# Redesigning a nanobody against a YjgF-like protein

The target was a YjgF-like protein from leotiomyceta: MSYSGRQVFNPESLPSLHPSYSHISSTPLQPTSKLITIAGQVALDAATNTIPSSFGDQVELALANVKTCLDAAGAKITDIINVRQYIVNITEHDYATRVALYGKFMDGHKPPNTLVGVQGLAKKEFLFEIEVMAVLSS

The starting binder was this nanobody, numbered sequentially along its chain: QVKLEESGGGLVQAGGSLRLSCAASGSTSSIFIMGWFRQAPGKEREFVADIDLDGDLTYYADSVKGRFTIYRDNYKNTVYLQMNSLKPEDTAVYYCNAVKSEDYEIYWGQGTQVTVSS

Folding the sequences together gives this model.
Amino acid sequence: MSYSGRQVFNPESLPSLHPSYSHISSTPLQPTSKLITIAGQVALDAATNTIPSSFGDQVELALANVKTCLDAAGAKITDIINVRQYIVNITEHDYATRVALYGKFMDGHKPPNTLVGVQGLAKKEFLFEIEVMAVLSS
Amino acid sequence: QVKLEESGGGLVQAGGSLRLSCAASGSTSSIFIMGWFRQAPGKEREFVADIDLDGDLTYYADSVKGRFTIYRDNYKNTVYLQMNSLKPEDTAVYYCNAVKSEDYEIYWGQGTQVTVSS
């Protein structure tokens, strides 16, 4: 059982297709709970205004940008209740590296996740975008 | 720990075929992705193909799509890379890798040389 009363699980009859996520995230809400929504993060390096060319480097930087947003909102990785990942040319990239980087970032937390291939993102250089929602229960 | 052992590399003429094998041993129970990268001399290591073992979903670099096929046998611990219509630019050391759901670390083999001559 999670620290906040949050449960992340699958129905008995519907196991997840992948060890990196679960179908269901259930979070009790209190009057002081906050729903945190974070815009989709892409691989823009704010210090240099550059975008890495490698897909794996883009995943790593986009995840770091999610962490920056979570920190600013006072949320932890374990507060994430939903994830969406958007990938240009999804079948042509290093799948193993993305899954490894995401799995390490989530540190055992397995919230629901939607992964879709898209025609494009805001700039042609962006290959990866990740959007998260979180709930702060305090 | 996981040990990955590649085999099947060698010298082949352009247009020919090779099949690489990668056998995983040791702590293998949580391996759920296996794949191949390659590295030509003086170049960075580049993605070739991988397979998600839970759903047999496959992913290919654009440069090999249609020529290479990654697949596994009935045992989860071995994957193959069938390489057809080989070109001199396919010459590289081919490395197997694997990801474990237990730690999400990437484990690498020692590599096998593929040389395609004209």
């Amino acid at each position: 059982m999670s620290y906040s009363g949050r449960q992340v699980f699958n129905p008995e009859s519907l196991p997840s297709l992948h060890p990196s996520y679960s179908h269901i995230s259930s979070t009790p809400l209190q009057p002081t709970s906050k729903l945190i929504t974070i815009a989709g993060q892409v691989a823009l390096d704010a210090a240099t205004n550059t975008i890495p060319s490698s897909f794996g480097d883009q995943v790593e930087l986009a995840l770091a940008n999610v962490k920056t947003c979570l920190d600013a909102a006072g949320a932890k990785i374990t507060d994430i209740i939903n994830v969406r990942q958007y990938i240009v040319n999804i079948t042509e990239h290093d799948y193993a590296t993305r899954v490894a980087l995401y799995g390490k970032f989530m540190d055992g937390h397995k919230p629901p996740n939607t992964l879709v291939g898209v025609q494009g993102l805001a700039k042609k250089e962006f290959l990866f975008e990740i959007e998260v929602m979180a709930v702060l229960s305090s | 720990q996981v040990k990955l052992e590649e085999s099947g590399g060698g010298l082949v003429q352009a247009g020919g075929s090779l099949r690489l094998s990668c056998a995983a041993s040791g702590s293998t129970s949580s391996i759920f992705i296996m794949g191949w990268f390659r590295q030509a001399p003086g170049k960075e290591r580049e993605f070739v193909a991988d397979i998600d073992l839970d759903g047999d979903l496959t992913y290919y670099a654009d440069s090999v799509k249609g020529r290479f096929t990654i697949y596994r046998d009935n045992y989860k611990n071995t994957v193959y890379l069938q390489m057809n219509s080989l070109k001199p630019e396919d010459t590289a050391v081919y490395y197997c890798n694997a990801v474990k759901s237990e730690d999400y670390e990437i484990y690498w083999g020692q590599g096998t040389q593929v040389t395609v001559s004209s």

All the structures and binding effects that follow were predicted by computer, not measured in a laboratory.

## 1. D50F

The first mutant carried D50F in the binder's CDR2, and predicted binding was sharply reduced. Asp50 had lain against target Tyr95 and hydrogen-bonded to the backbone of Tyr95 and Ala96, despite the nearby negative charge of target Asp94. A phenyl ring cannot make those bonds, which may explain the loss, although the mutant could not be placed reliably on the target.

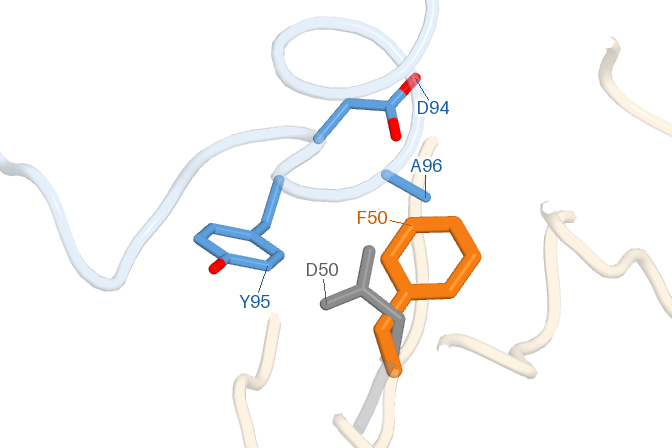
D50F beside target Asp94, Tyr95 and Ala96, with the old side chain gray, the new one orange and target residues blue. Each close-up shows one of several predicted models, with close polar atoms joined by dashes; a bond that most other predictions lack is treated as absent in the text.

## 2. V99S

With V99S in CDR3, the modelled interaction got much weaker. The binder's Val99 had rested on Ala96 and Ala100 of a target helix. Serine gave no dependable complex to inspect, but a small polar group was presumably a poor partner for those methyl groups.

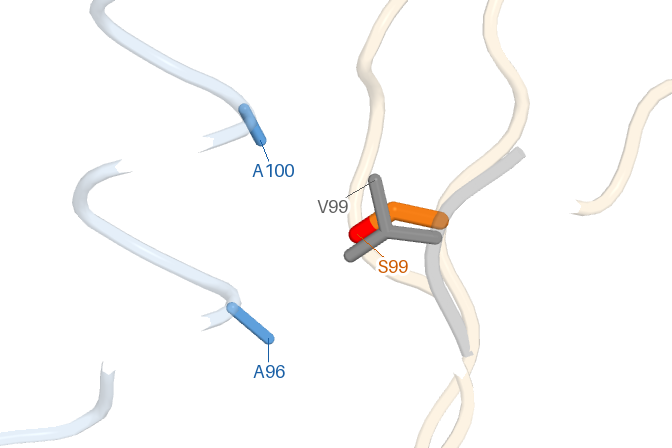
V99S beside target Ala96 and Ala100.

## 3. Y104W

Further along CDR3, Y104W improved predicted binding. Tyr104 had hydrogen-bonded to the backbone of target Pro19 and touched target Val99, Ala100 and Gly103. Tryptophan gave up the bond but touched all four residues, plus Ser20 and Lys104, while binder Glu105 stopped packing against that lysine. The broader ring probably spanned loop and helix more fully. This mutant became the parent sequence.

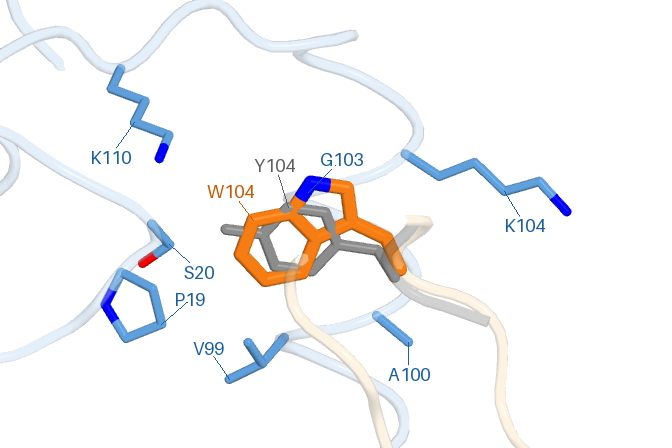
Y104W among target Pro19, Ser20, Val99, Ala100, Gly103 and Lys104.

## 4. F32W

Next came F32W in CDR1, and the modelled interface deteriorated. Phe32 had reached target His18, Pro19 and Val99, whereas tryptophan kept only the first two. The larger ring apparently fitted less well between loop and helix, and Phe32 stayed.

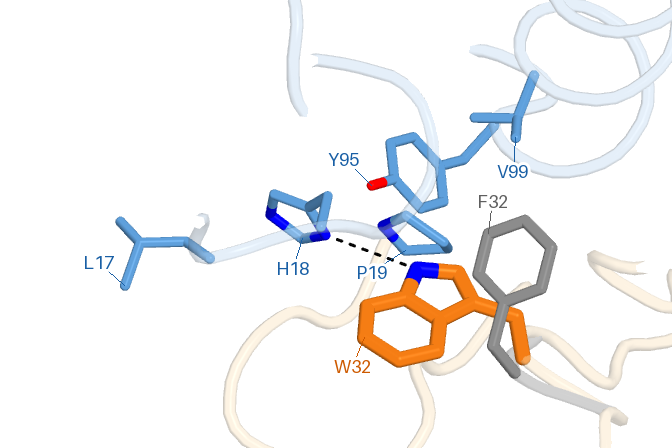
F32W near target His18, Pro19 and Val99.

## 5. D52R

The CDR2 replacement D52R reduced predicted binding. Arginine still touched target Tyr95 but lacked aspartate's hydrogen bond to it. Binder Ile33 also lost target Ala96, and binder Phe47 lost target His93 and Asp94, suggesting that the long, positive side chain disturbed the surrounding fit.

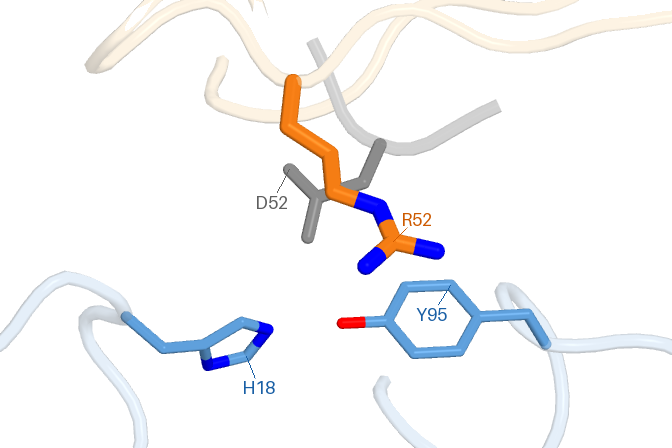
D52R beside target His18 and Tyr95.

## 6. Y59R

In the framework, Y59R weakened the modelled interaction. Tyr59 had leaned on target Thr91 and Tyr95, and arginine kept only Tyr95. Two hydrogen bonds to the target backbone also disappeared, from binder Asp50 to Ala96 and from binder Tyr60's backbone to Thr91. The flat ring may have helped keep these partners aligned.

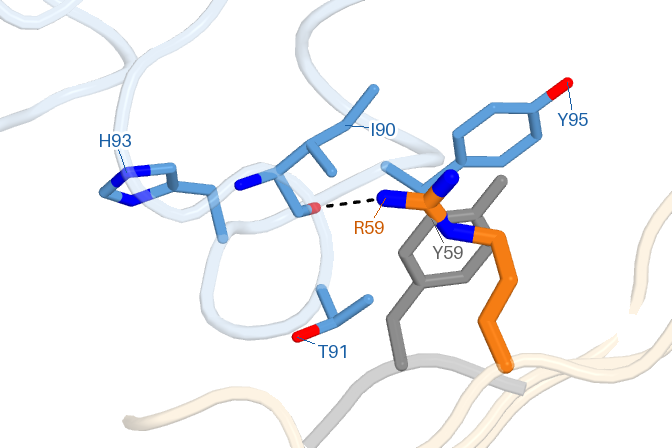
Y59R near target Thr91 and Tyr95.

## 7. I33V

With I33V in CDR1, the modelled interface improved. Valine, one carbon smaller, kept isoleucine's contacts with target Tyr95 and Ala96 but no longer reached target Val99. Binder Trp104 also left that residue, while binder Glu105 regained its packing against target Lys104. Perhaps less bulk let the surfaces settle together more comfortably. Val33 joined Trp104 in the parent sequence.

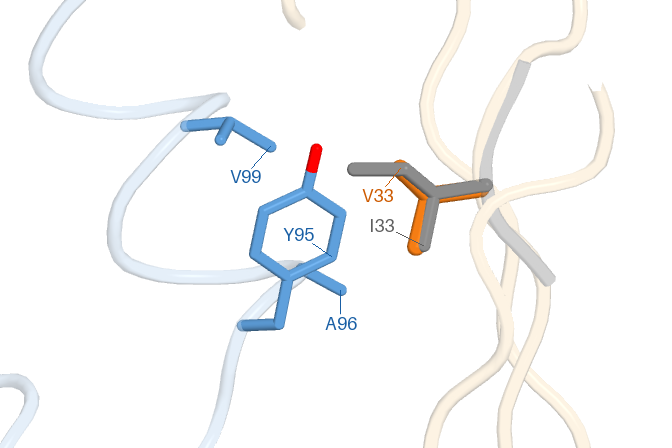
I33V against target Tyr95, Ala96 and Val99.

## 8. G55Y

The modelled interaction got stronger with G55Y in CDR2. Glycine had made no lasting contact with the target, whereas tyrosine reached Leu17 in a target loop. Covering that hydrophobic side chain with a ring plausibly extended the interface, and Tyr55 was carried forward.

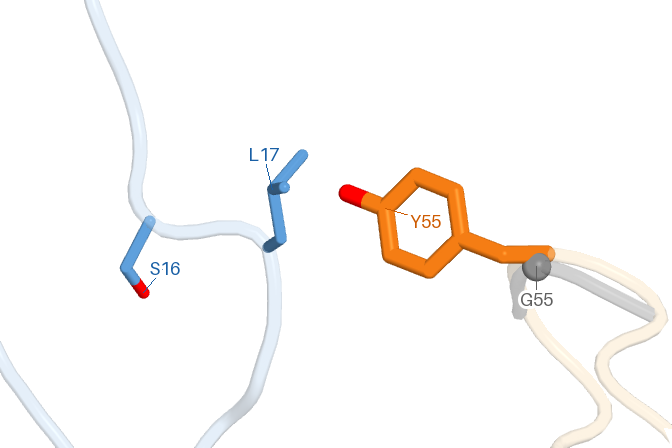
G55Y near target Ser16 and Leu17.

## 9. F32Y

Back in CDR1, F32Y reduced predicted binding. Tyrosine retained phenylalanine's contacts with target His18, Pro19 and Val99, added Tyr95, and hydrogen-bonded to His18 and Tyr95. The contacts alone did not explain the decline, though burying a hydroxyl can cost more than its hydrogen bonds repay.

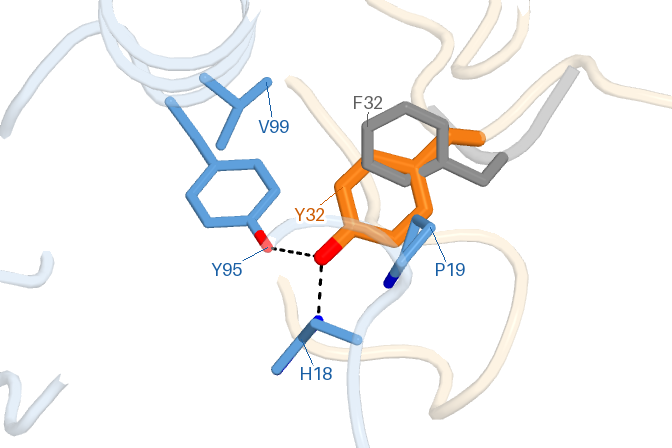
F32Y among target His18, Pro19, Tyr95 and Val99.

## 10. V33I

V33I restored the original CDR1 residue, and the modelled interface deteriorated. Isoleucine kept target Tyr95 and Ala96, and both it and binder Trp104 touched target Val99 again. As before, the extra contact came with poorer predicted binding, consistent with limited room here. The parent sequence kept valine.

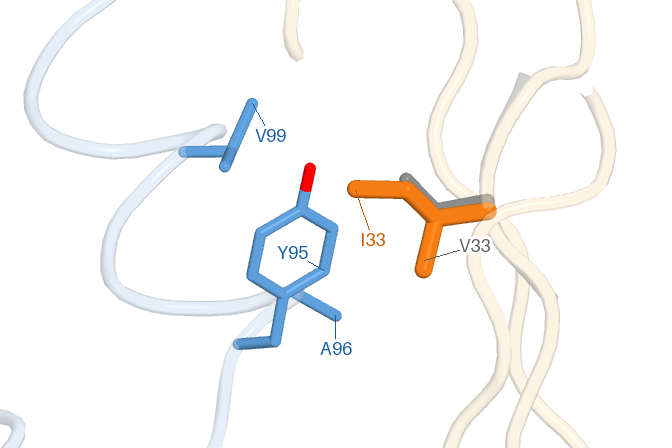
V33I against target Tyr95, Ala96 and Val99.

## 11. N97D

Predicted binding was essentially unchanged by N97D in CDR3. Both side chains only grazed target Ala96. Elsewhere, binder Asp50 gained packing against that alanine, and binder Asp52 and Tyr55 engaged target His18, without evident benefit. The position seemed to tolerate a charge of similar size, but Asn97 stayed.

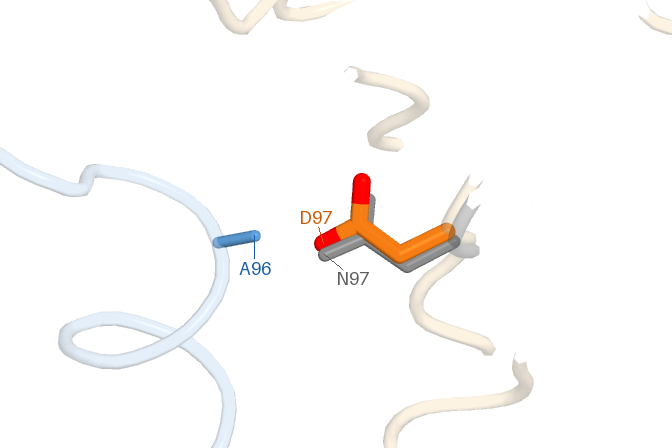
N97D near target Ala96.

## 12. V99Y

The CDR3 replacement V99Y made the modelled interaction far weaker. Valine had fitted against target Ala96 and Ala100, while tyrosine yielded no trustworthy arrangement of the two proteins. Taken with the serine mutant, this suggested that the site needed a side chain both compact and hydrophobic.

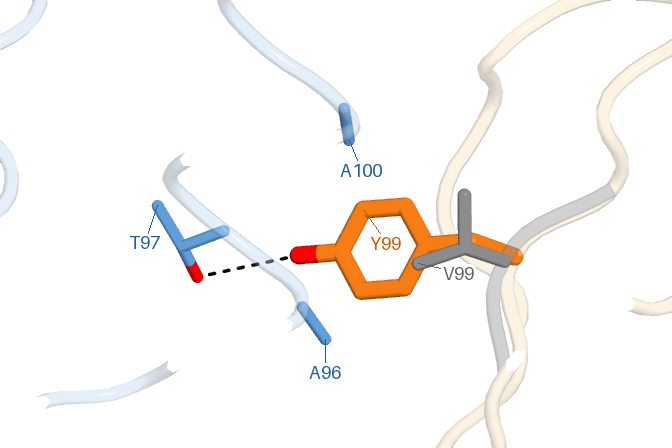
V99Y beside target Ala96, Thr97 and Ala100.

## 13. D52N

With D52N in CDR2, predicted binding was reduced. Asparagine touched target Tyr95 and hydrogen-bonded to it just as aspartate had, so the contacts offered no explanation. Since arginine had also fared worse, the negatively charged carboxylate itself may have mattered.

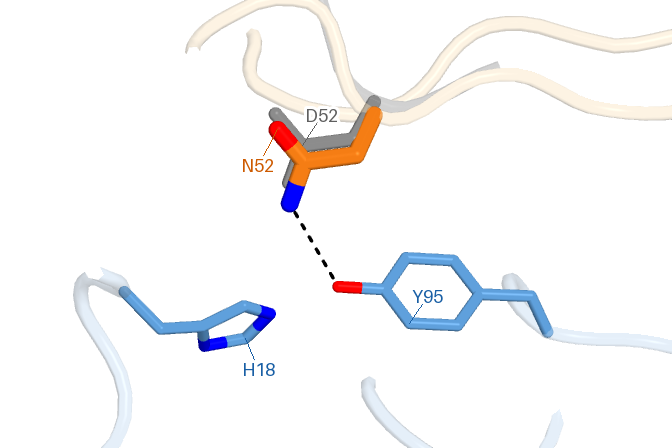
D52N beside target His18 and Tyr95.

## 14. W104L

The modelled interface deteriorated with W104L in CDR3. Tryptophan had covered target Pro19, Ser20, Ala100, Gly103 and Lys104, while leucine reached only the last two. Binder Val99 also lost target Ala100. Hydrophobic character alone seemed insufficient without a ring wide enough to reach the loop.

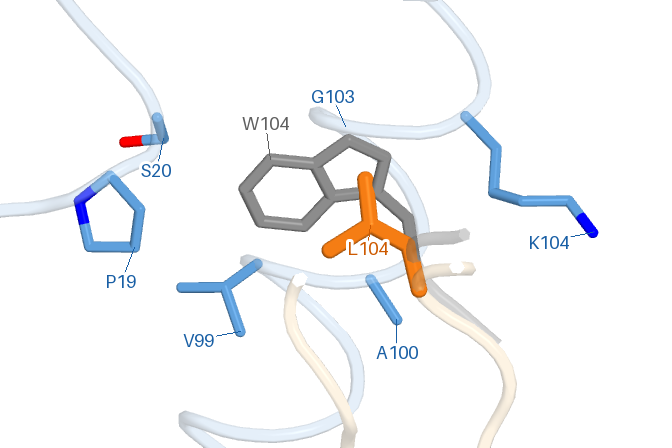
W104L among target Pro19, Ser20, Ala100, Gly103 and Lys104.

## 15. N97M

N97M, also in CDR3, weakened the modelled interaction. Methionine pressed against target Ala96, which asparagine had only brushed, but binder Trp104 lost target Ala100. Unlike the short aspartate, this longer side chain may have gained its contact at the expense of nearby packing.

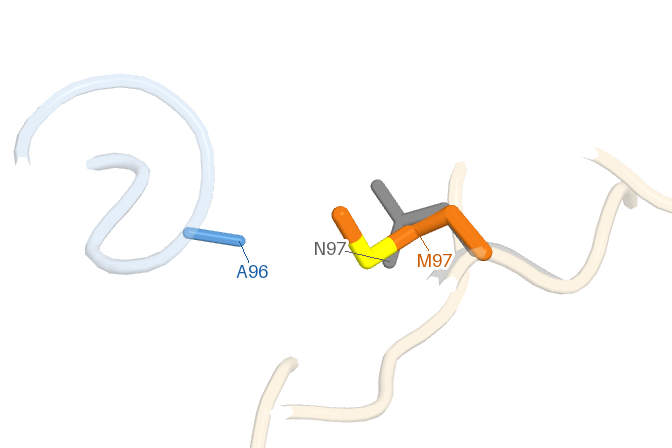
N97M near target Ala96.

## 16. D54I

In CDR2, D54I improved predicted binding. Aspartate had found no consistent partner, whereas isoleucine lay against target Leu17, His18 and Pro19. That histidine also gained a hydrogen bond from binder Asp52 and contact with binder Tyr55, although binder Trp104 lost target Ala100. A branched hydrocarbon probably suited this largely nonpolar stretch of loop. Ile54 entered the parent sequence.

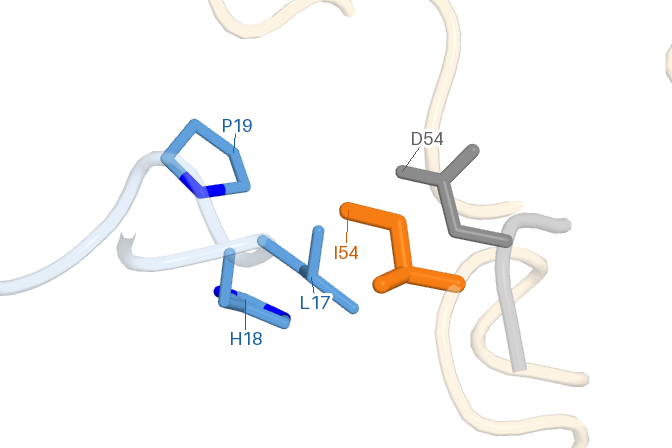
D54I against target Leu17, His18 and Pro19.

## 17. V33W

With V33W in CDR1, the modelled interface deteriorated severely. Tryptophan added target Val99 to valine's contacts with Tyr95 and Ala96. However, binder Asp50 and Asp52 both lost their packing against target Tyr95, and Asp52 lost its hydrogen bond to it. The bulky ring likely crowded these neighbours out of position.

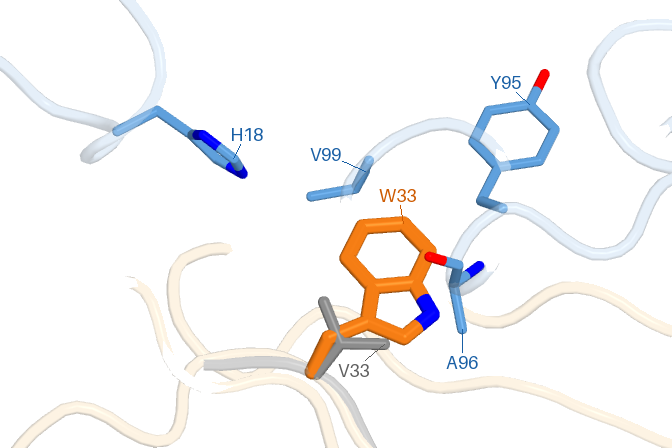
V33W among target His18, Tyr95, Ala96 and Val99.

## What this target wanted from a binder

The best design combined I33V, D54I, G55Y and Y104W, and its predicted binding was greatly improved over the start.

Its sequence was: QVKLEESGGGLVQAGGSLRLSCAASGSTSSIFVMGWFRQAPGKEREFVADIDLIYDLTYYADSVKGRFTIYRDNYKNTVYLQMNSLKPEDTAVYYCNAVKSEDWEIYWGQGTQVTVSS

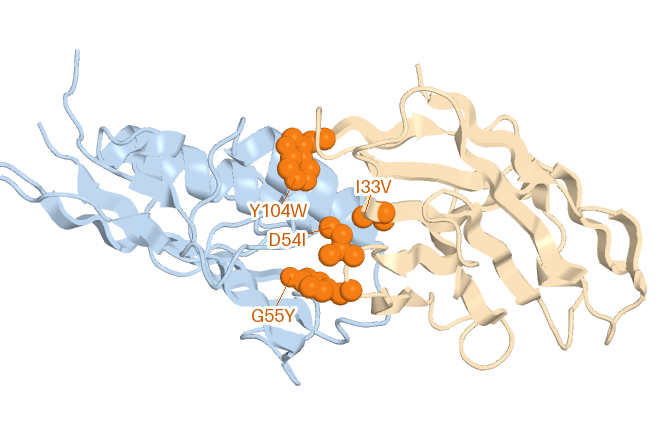
The whole final complex, with the target pale blue, the binder pale orange and the changed side chains as orange spheres.

In this confidently modelled interface, the predictions favored compact residues against the target helix. Binder Val33 met Tyr95 and Ala96, and binder Val99 met Ala96 and Ala100. Beside them, binder Asp50 hydrogen-bonded to the helix backbone, and Asp52 to target His18 and Tyr95.

Toward the target loop from Leu17 to Tyr21, they favored hydrophobic and aromatic side chains. The binder's Phe32 and Trp104 bridged loop and helix, Ile54 covered the loop, and Tyr55 ended up against target His18, hydrogen-bonded to Tyr21. In the framework, tyrosine at position 59 was preferred to arginine against target Thr91 and Tyr95. Salt bridges from binder Lys65 to target Glu92 and binder Glu105 to target Lys104 were present but untested.

Above all, the predictions argued against bulky rings at binder positions 33, 50 and 99, and against serine at 99. They also disfavored enlarging Phe32, lengthening Asn97, shrinking Trp104 or removing the negative charge of Asp52. Added bulk tended to help where it reached new surface on the loop, provided the close fit around target Tyr95 and Ala96 was preserved.